Mutations in a minibinder against a nitroreductase domain-containing protein

The target is a nitroreductase domain-containing protein from Streptosporangiales.

Target sequence: MSPTLVSADLGVRRLLFAAGQAPSVYNTQPWRFHVVPGRRIELLADPDRRLRVADPRGRSMMVSCGAALFNLRLAVRYVGRRPIVWLLPDPAEHPLLMAAVRTADGRPVRGENRELYELIPVRRTSREPFSDRPVPPSVLGDLRIAASREGASLVPLDAEGVAEMLDHVALAEDELSRDHDYQAELAAWTMPGARFDGVPAYAHGPRPVRDPAPVRDFGRHERDARFEEHPQLVVLTTQGDRPIDWLRAGQALQRVLLTATRHGLSASFLNQPLDLRDMRRRRDPHHRRGHAQMIIRLGYGPQVPGSPRRPASELERQDA

Starting binder sequence: MEVRLSSEEAREALDFLLERFGDDPEHEDNVQAQDVPNLDDPDGPPNLILFVTRKEYEALRAR

Computed backbone of the complex, before any changes:
Amino acid sequence: MSPTLVSADLGVRRLLFAAGQAPSVYNTQPWRFHVVPGRRIELLADPDRRLRVADPRGRSMMVSCGAALFNLRLAVRYVGRRPIVWLLPDPAEHPLLMAAVRTADGRPVRGENRELYELIPVRRTSREPFSDRPVPPSVLGDLRIAASREGASLVPLDAEGVAEMLDHVALAEDELSRDHDYQAELAAWTMPGARFDGVPAYAHGPRPVRDPAPVRDFGRHERDARFEEHPQLVVLTTQGDRPIDWLRAGQALQRVLLTATRHGLSASFLNQPLDLRDMRRRRDPHHRRGHAQMIIRLGYGPQVPGSPRRPASELERQDA
Amino acid sequence: MEVRLSSEEAREALDFLLERFGDDPEHEDNVQAQDVPNLDDPDGPPNLILFVTRKEYEALRAR
């Protein structure tokens, strides 16, 4: 059941390359792949890349893996095959095995699947200021449909909700700034140097001249900037908060981000309150619609360089 | 949407969804599965949960 490409190894590397372009918390890229030739591709979580302080439950790691899984699905469709996905196939015996993907005969790729695949290398996390240009309701509608197709919900916040969320972000950032273990972990993934992971200095964004601001403080800033006066935030939610929900949220996240990229939108994340929730084992407030998995900032900003990615050859796990 | 099925029912459901939607350019099947214990026959094949879209769920119910 191998792909019909000229070289099976080259065809698989193309799929893994696409999968590895996915976003991940702190750009940790916490995935590896085990290729069972002619049978399936297994996506595994890499626990050495889990954030031990910020992500004690592995929730953000599994959301990250879900984003890679979505890219893998797109890549399979792009080569004319149909992906057949088993989620968490054997959690008791193989707790790191996030998904097994087989392929079946499919159709030539067309329409949205082709477009989203081709946007994988274009998608960026931008921590630059955005304009105050509103995201059109039709575009927000498309993003909500994208989340729904992957089994999640996307909840746009109104102005009052945005103000409340930014206050929560500021309070979480203040508390986290005093947590020495959290700061050491963050520093480990933002250190300078030649590397294929983490968040390099050029991706940190400028320091805001006003508070509260729709940004995360990664470290020293080379410049100051004024951020948009009317930040536009959406919350990605799921009905449950189980490992299966986290993995599915990651697939939804990536579909939303690629759809946003198709519309020329920029995006970044304000997950500090969720990090604190995970660290403190707090529940979501009863008034929220489901369980928050990502807090996403949307808008129109400048083009930015991509973050580094590990080469596809490093993603394949031998002798799983 | 989650649909719990036996292994055989799941195969039939997947075949049905492919036939119903496989040629529809406006529809992408997003069907995913997870094995779950079959408490009625622990030595046999597992049951499955299928994760389907609302459109797929409605089509399965109408078959």
């Amino acid at each position: 059941m191998s792909p019909t490409l000229v070289s099976a190894d080259l065809g698989v590397r193309r799929l893994l390359f696409a999968a590895g372009q996915a976003p991940s918390v702190y750009n940790t890229q916490p995935w590896r792949f085990h290729v069972v030739p002619g049978r399936r591709i297994e996506l595994l979580a890499d626990p050495d890349r889990r954030l031990r302080v910020a992500d004690p439950r592995g929730r953000s790691m599994m959301v990250s893996c879900g984003a890679a899984l979505f890219n893998l699905r797109l890549a399979v469709r792009y080569v004319g095959r149909r992906p057949i996905v088993w989620l968490l196939p054997d959690p008791a015996e193989h707790p790191l095995l996030m998904a097994a993907v087989r392929t079946a005969d499919g159709r030539p790729v067309r329409g949205e699947n082709r477009e989203l695949y081709e946007l994988i290398p274009v998608r960026r996390t931008s921590r630059e200021p955005f304009s105050d240009r509103p995201v059109p309701p039709s575009v927000l509608g498309d993003l909500r449909i994208a989340a729904s197709r992957e089994g999640a919900s996307l909840v746009p916040l109104d102005a009052e909700g945005v103000a409340e969320m930014l206050d929560h972000v500021a309070l979480a950032e203040d508390e986290l700034s005093r947590d020495h273990d959290y700061q050491a972990e963050l520093a480990a993934w933002t250190m300078p140097g030649a590397r294929f992971d983490g968040v390099p200095a050029y991706a940190h964004g400028p320091r805001p001249v006003r508070d509260p601001a729709p940004v995360r403080d990664f470290g020293r800033h080379e410049r100051d900037a004024r951020f948009e006066e009317h930040p536009q935030l959406v919350v990605l939610t799921t009905q449950g908060d189980r490992p299966i929900d986290w993995l599915r949220a990651g697939q939804a996240l990536q579909r939303v981000l690629l759809t946003a990229t198709r519309h020329g939108l920029s995006a970044s994340f304000l997950n500090q309150p969720l990090d604190l929730r995970d660290m403190r084992r707090r529940r979501d407030p009863h008034h929220r619609r489901g369980h928050a998995q990502m807090i996403i900032r949307l808008g129109y900003g400048p083009q930015v360089p991509g973050s580094p990615r590990r080469p596809a050859s490093e993603l394949e796990r031998q002798d799983a | 949407m989650e649909v719990r099925l036996s292994s055989e029912e799941a195969r039939e459901a997947l075949d049905f969804l492919l036939e119903r939607f496989g040629d529809d350019p406006e529809h992408e099947d997003n069907v995913q599965a997870q094995d779950v214990p079959n408490l009625d026959d622990p030595d046999g094949p597992p049951n499955l949960i299928l994760f389907v879209t609302r459109k797929e769920y409605e089509a399965l119910r109408a078959r």

Every structure and outcome described here is computed, and none rests on a measurement.

The first mutant carries valine in place of Glu2 and alanine in place of Asp29, and the predicted verdict is detrimental. In the starting binder, Glu2 on the first strand forms a salt bridge with target Arg242, while the loop residue Asp29 forms another with target Arg82 and a backbone hydrogen bond to Arg77. The mutant cannot be placed reliably on the target. Losing acids that face arginines is a plausible cause, although the two mutations cannot be judged separately. The starting design remains the incumbent.

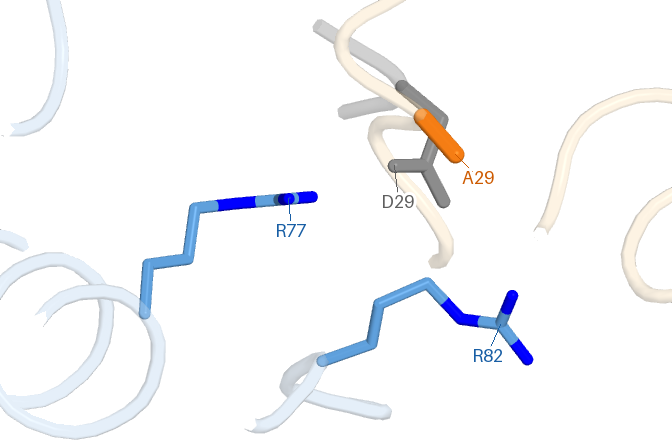
Alanine in place of Asp29 near target Arg77 and Arg82, with the old side chain gray, the new one orange and target residues blue. Throughout, dashed lines are the polar contacts of just the one model drawn; the text goes by what most predictions agree on, which may be fewer bonds.

With isoleucine in place of Ala33 and glutamine in place of Phe51, the binder ends up with weaker predicted binding. Ala33, on its second strand, pairs through the backbone with target Val85 and Leu87 and lies against Trp86. Phe51, on its third strand, rests on target Leu87, Ile244 and Arg248. No dependable complex emerges, perhaps because a polar amide suits that partly hydrophobic patch poorly. Neither mutation is kept.

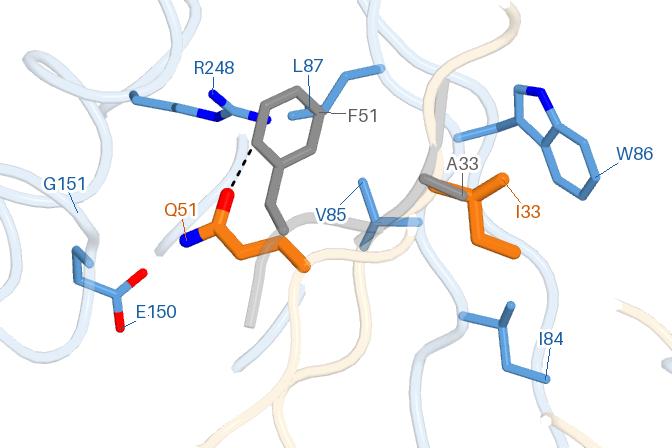
Isoleucine in place of Ala33 and glutamine in place of Phe51, with target Val85, Trp86, Leu87 and Arg248.

There is reason to expect that tyrosine in place of Gly22 makes binding neither stronger nor weaker. The loop glycine only grazes target Arg107, whereas the tyrosine lies against target Arg82, Asp105 and Gly106. Binder Leu18 and Gln34 also gain contacts, but Glu2 loses its salt bridge to target Arg242, so gains and losses may cancel. The incumbent stands.

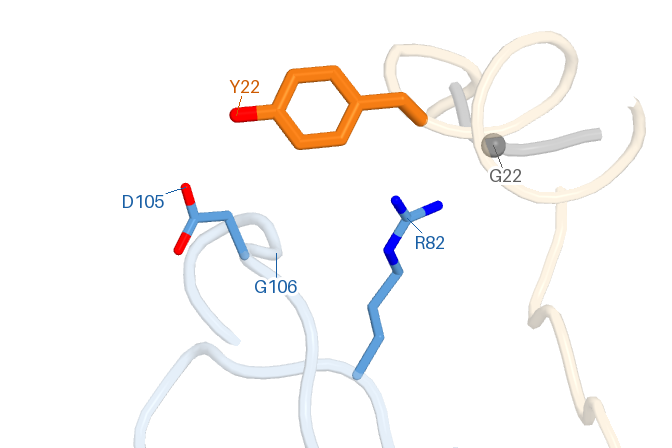
Tyrosine in place of Gly22, with target Arg82, Asp105 and Gly106.

For glycine in place of Asn30, the computed verdict is beneficial. The loop asparagine hydrogen-bonds to target Arg73 and Glu150, while glycine merely brushes Pro83, but the binder shifts its position. Its Val31 gains backbone pairing with target Pro83, its Leu18 meets target Ile84, and its Asp29 leaves target Arg77 and Arg82 for a salt bridge with Arg255. A small, flexible residue probably lets the strand pairing extend. This mutant becomes the incumbent.

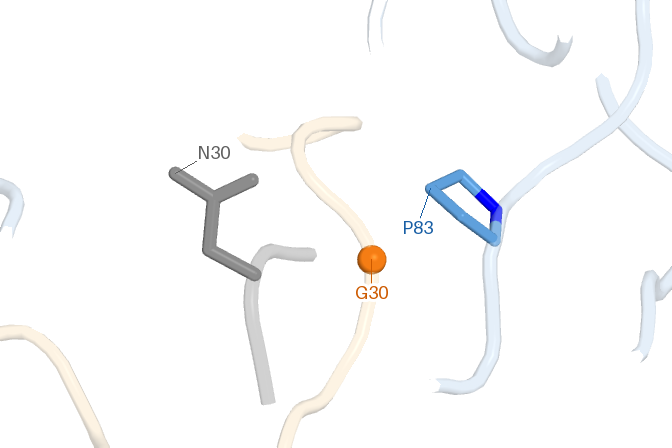
Glycine in place of Asn30 near target Pro83, with the old binder laid onto the new pose.

Put asparagine in place of Glu26 and the design is predicted to bind much like the incumbent. The loop glutamate hardly reaches target Arg149, and asparagine finds no lasting partner, so there appears to be little to lose. Glu26 is retained.

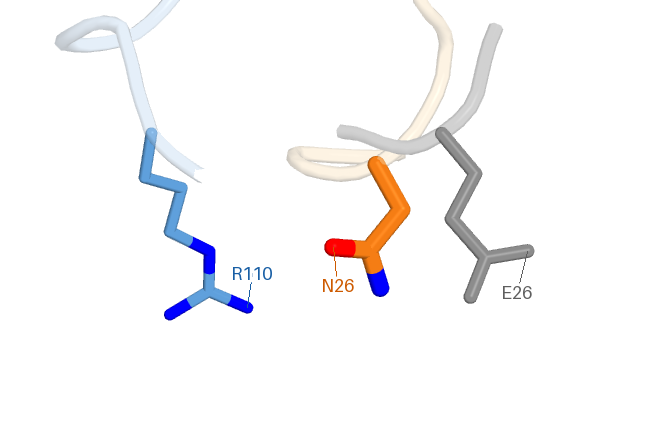
Asparagine in place of Glu26, with target Arg110.

Asparagine in place of Asp23, together with tyrosine in place of Phe51, is expected to leave binding about the same. In the binder's loop, Asn23 still touches target Arg107 but forfeits the salt bridge. Binder Tyr51 keeps contact with target Leu87 and Arg248, though not Ile244, which suggests that a similar ring can do much the same work. The pair is not carried forward.

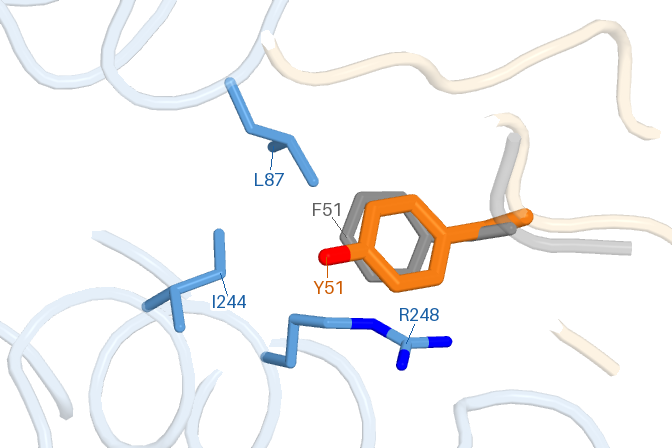
Tyrosine in place of Phe51, with target Leu87, Ile244 and Arg248.

Assessed alone, isoleucine in place of Ala33 is predicted to be inconsequential. The backbone hydrogen bonds to target Val85 and Leu87 persist, as does the contact with Trp86. This points toward binder Gln51 as the liability in the second mutant, though only tentatively, since that mutant lacks Gly30. The incumbent keeps Ala33.

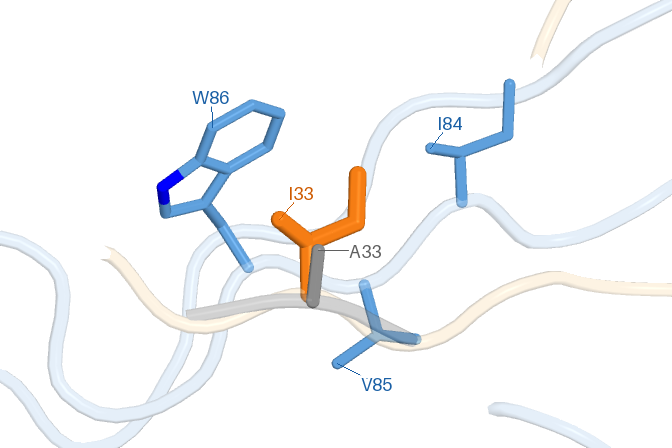
Isoleucine in place of Ala33, with target Ile84, Val85 and Trp86.

With lysine in place of Gln32 and valine in place of Gln34, the design ends up a far weaker binder in the prediction. On the incumbent's second strand, Gln32 lies against target Val85 and hydrogen-bonds to Gln251, while binder Gln34 touches target Ile244. The mutant has no trustworthy bound arrangement. Lysine may spoil the hydrogen bond and bring unwelcome charge to an arginine-rich surface, but valine could share the blame. Both are discarded.

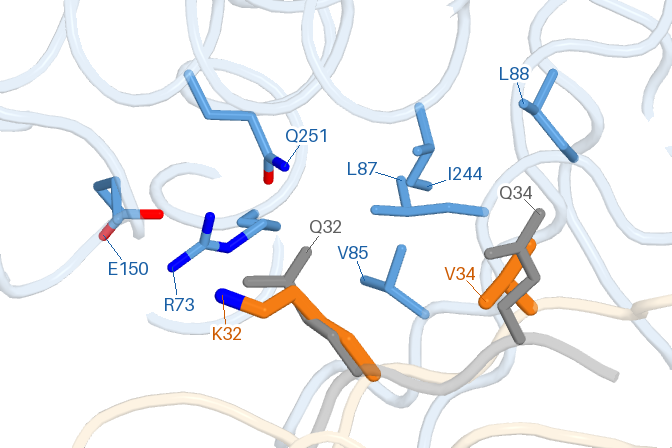
Lysine in place of Gln32 and valine in place of Gln34, with target Arg73, Val85, Ile244 and Gln251.

Glycine in place of Ala33 can be expected to make binding neither tighter nor looser. The contact with target Trp86 disappears, while the pairing with Val85 and Leu87 survives. Since isoleucine is also tolerated, this binder position seems to contribute mainly through its backbone. The incumbent is unchanged.

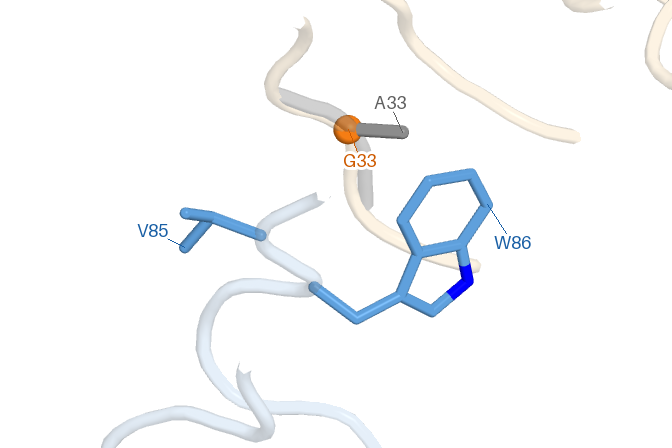
Glycine in place of Ala33, with target Val85 and Trp86.

Tyrosine in place of Gly22 is assessed again, now alongside Gly30, and the predicted verdict is strongly beneficial. Where glycine only skims target Arg82 and Arg107, the ring rests against both and against Gly106. Aromatic rings sit well on arginine side chains, and this time no contact is lost elsewhere. The same mutation is neutral in the starting design, so its value appears to depend on the shifted pose that accompanies Gly30. This mutant becomes the incumbent.

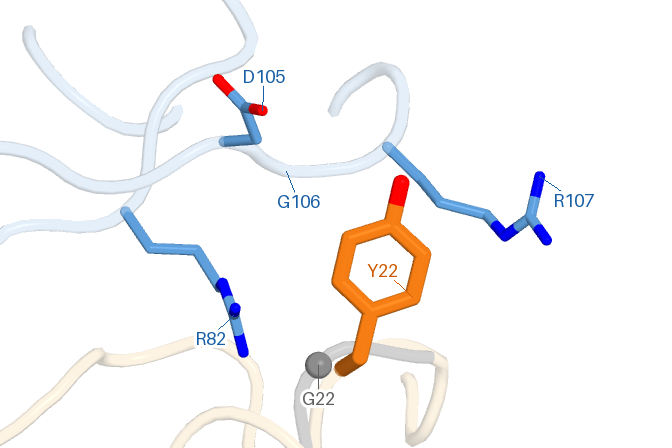
Tyrosine in place of Gly22, with target Arg82, Asp105, Gly106 and Arg107.

Introduce isoleucine in place of Leu14 and proline in place of Asp35, and modelled binding ends up far stronger. Position 14, on the binder's first helix, touches target Trp86 before and after. On the second strand, Asp35 gives up its hydrogen bond to that tryptophan, and proline nestles against target Trp86 and Pro89. Nonpolar contact between rings is an attractive explanation, but neither mutation is tested alone. Binder Glu28 loses some packing against target Arg77. Both mutations pass into the new incumbent.

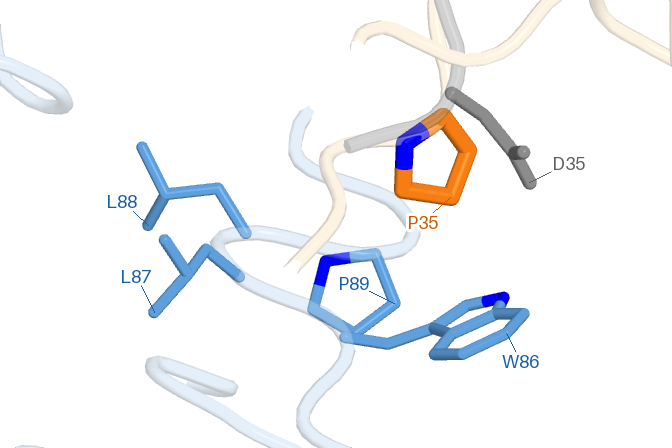
Proline in place of Asp35, with target Trp86, Leu87, Leu88 and Pro89.

There is reason to expect that arginine in place of Glu28 weakens binding. The loop glutamate forms salt bridges with target Arg77, Arg107 and Arg110, plus a backbone hydrogen bond to Arg77. Arginine loses these and sits near the like charge of target Arg73, while binder Asp29 loses its links to target Asn113 and Arg149. Repulsion and a disturbed loop probably outweigh the contacts gained elsewhere. The incumbent stands.

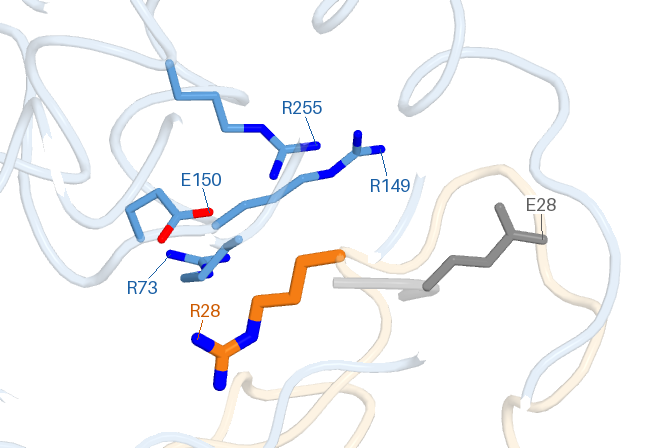
Arginine in place of Glu28 near target Arg73, Arg149, Glu150 and Arg255, with the old binder laid onto the new pose.

For glutamine in place of Pro25 with tryptophan in place of Glu28, the computed effect is inconsequential. Binder Gln25 keeps proline's contact with target Arg110, reaches Arg107, and hydrogen-bonds to the backbone of Pro108 and Arg110. Binder Trp28 loses the salt bridges but lies against target Arg82 and makes backbone hydrogen bonds to Arg77 and Asn113. These contacts may compensate for the missing charge. Neither mutation is adopted.

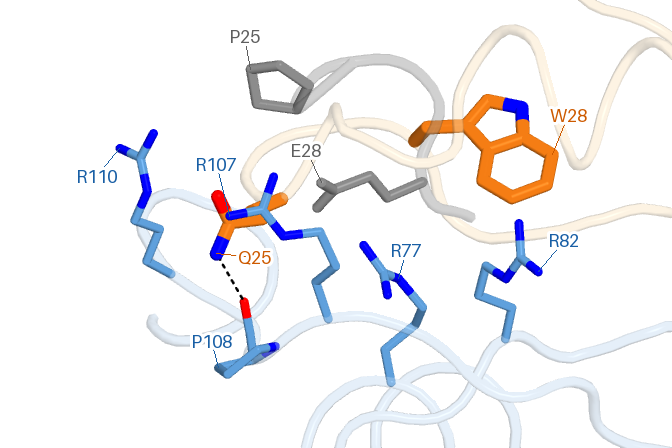
Tryptophan in place of Glu28 and glutamine in place of Pro25, with target Arg77, Arg82, Arg107, Pro108 and Arg110.

With glutamine in place of Asp23 and phenylalanine in place of Ala33, predicted binding ends up weaker. Binder Asp23 now forms salt bridges with target Arg107 and Arg110, whereas glutamine scarcely reaches Arg107. Phenylalanine keeps the backbone pairing and adds contact with target Ile84 and Trp86, but binder Leu18 and Leu48 part from target Ala104 and Trp86, respectively. Lost charge, crowding by the large ring, or both may be responsible. The pair is rejected.

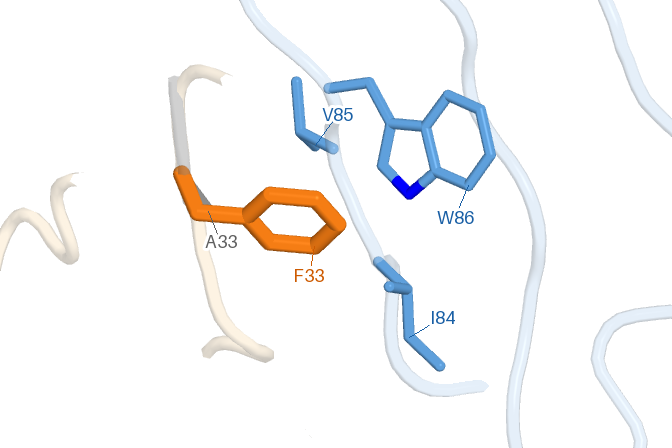
Phenylalanine in place of Ala33, with target Ile84, Val85 and Trp86.

The best design of the series carries Ile14, Tyr22, Gly30 and Pro35. It ranks far above the start, and its interface is predicted with confidence.

Final binder sequence: MEVRLSSEEAREAIDFLLERFYDDPEHEDGVQAQPVPNLDDPDGPPNLILFVTRKEYEALRAR

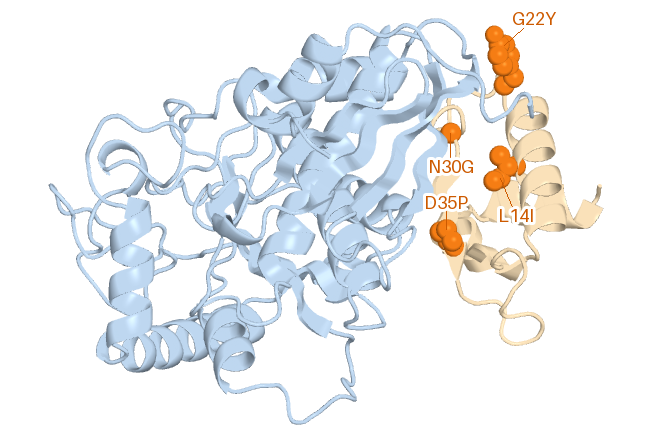
The whole final complex, with the target pale blue, the binder pale orange and side chains that differ from the start as orange spheres.

The predictions favor a binder whose backbone at positions 31 and 33 pairs with target Pro83, Val85 and Leu87, preceded by glycine at position 30. Nonpolar binder side chains surround this pairing: Ile14, Pro35 and Leu48 meet target Trp86, and an aromatic ring at position 51 covers target Leu87 and Arg248. Given Gly30, tyrosine is strongly favored at binder position 22, against target Arg82 and Gly106. Acids at binder positions 23, 28 and 29 complement the target's arginines, although those at 23 and 28 can each be replaced without evident cost in particular double mutants.

The predictions disfavor arginine at binder position 28. On the less certain evidence of paired mutations, they also argue against removing the acids at 2 and 29 together, replacing the glutamines at 32 and 34 with lysine and valine, putting glutamine at 51, and combining glutamine at 23 with phenylalanine at 33.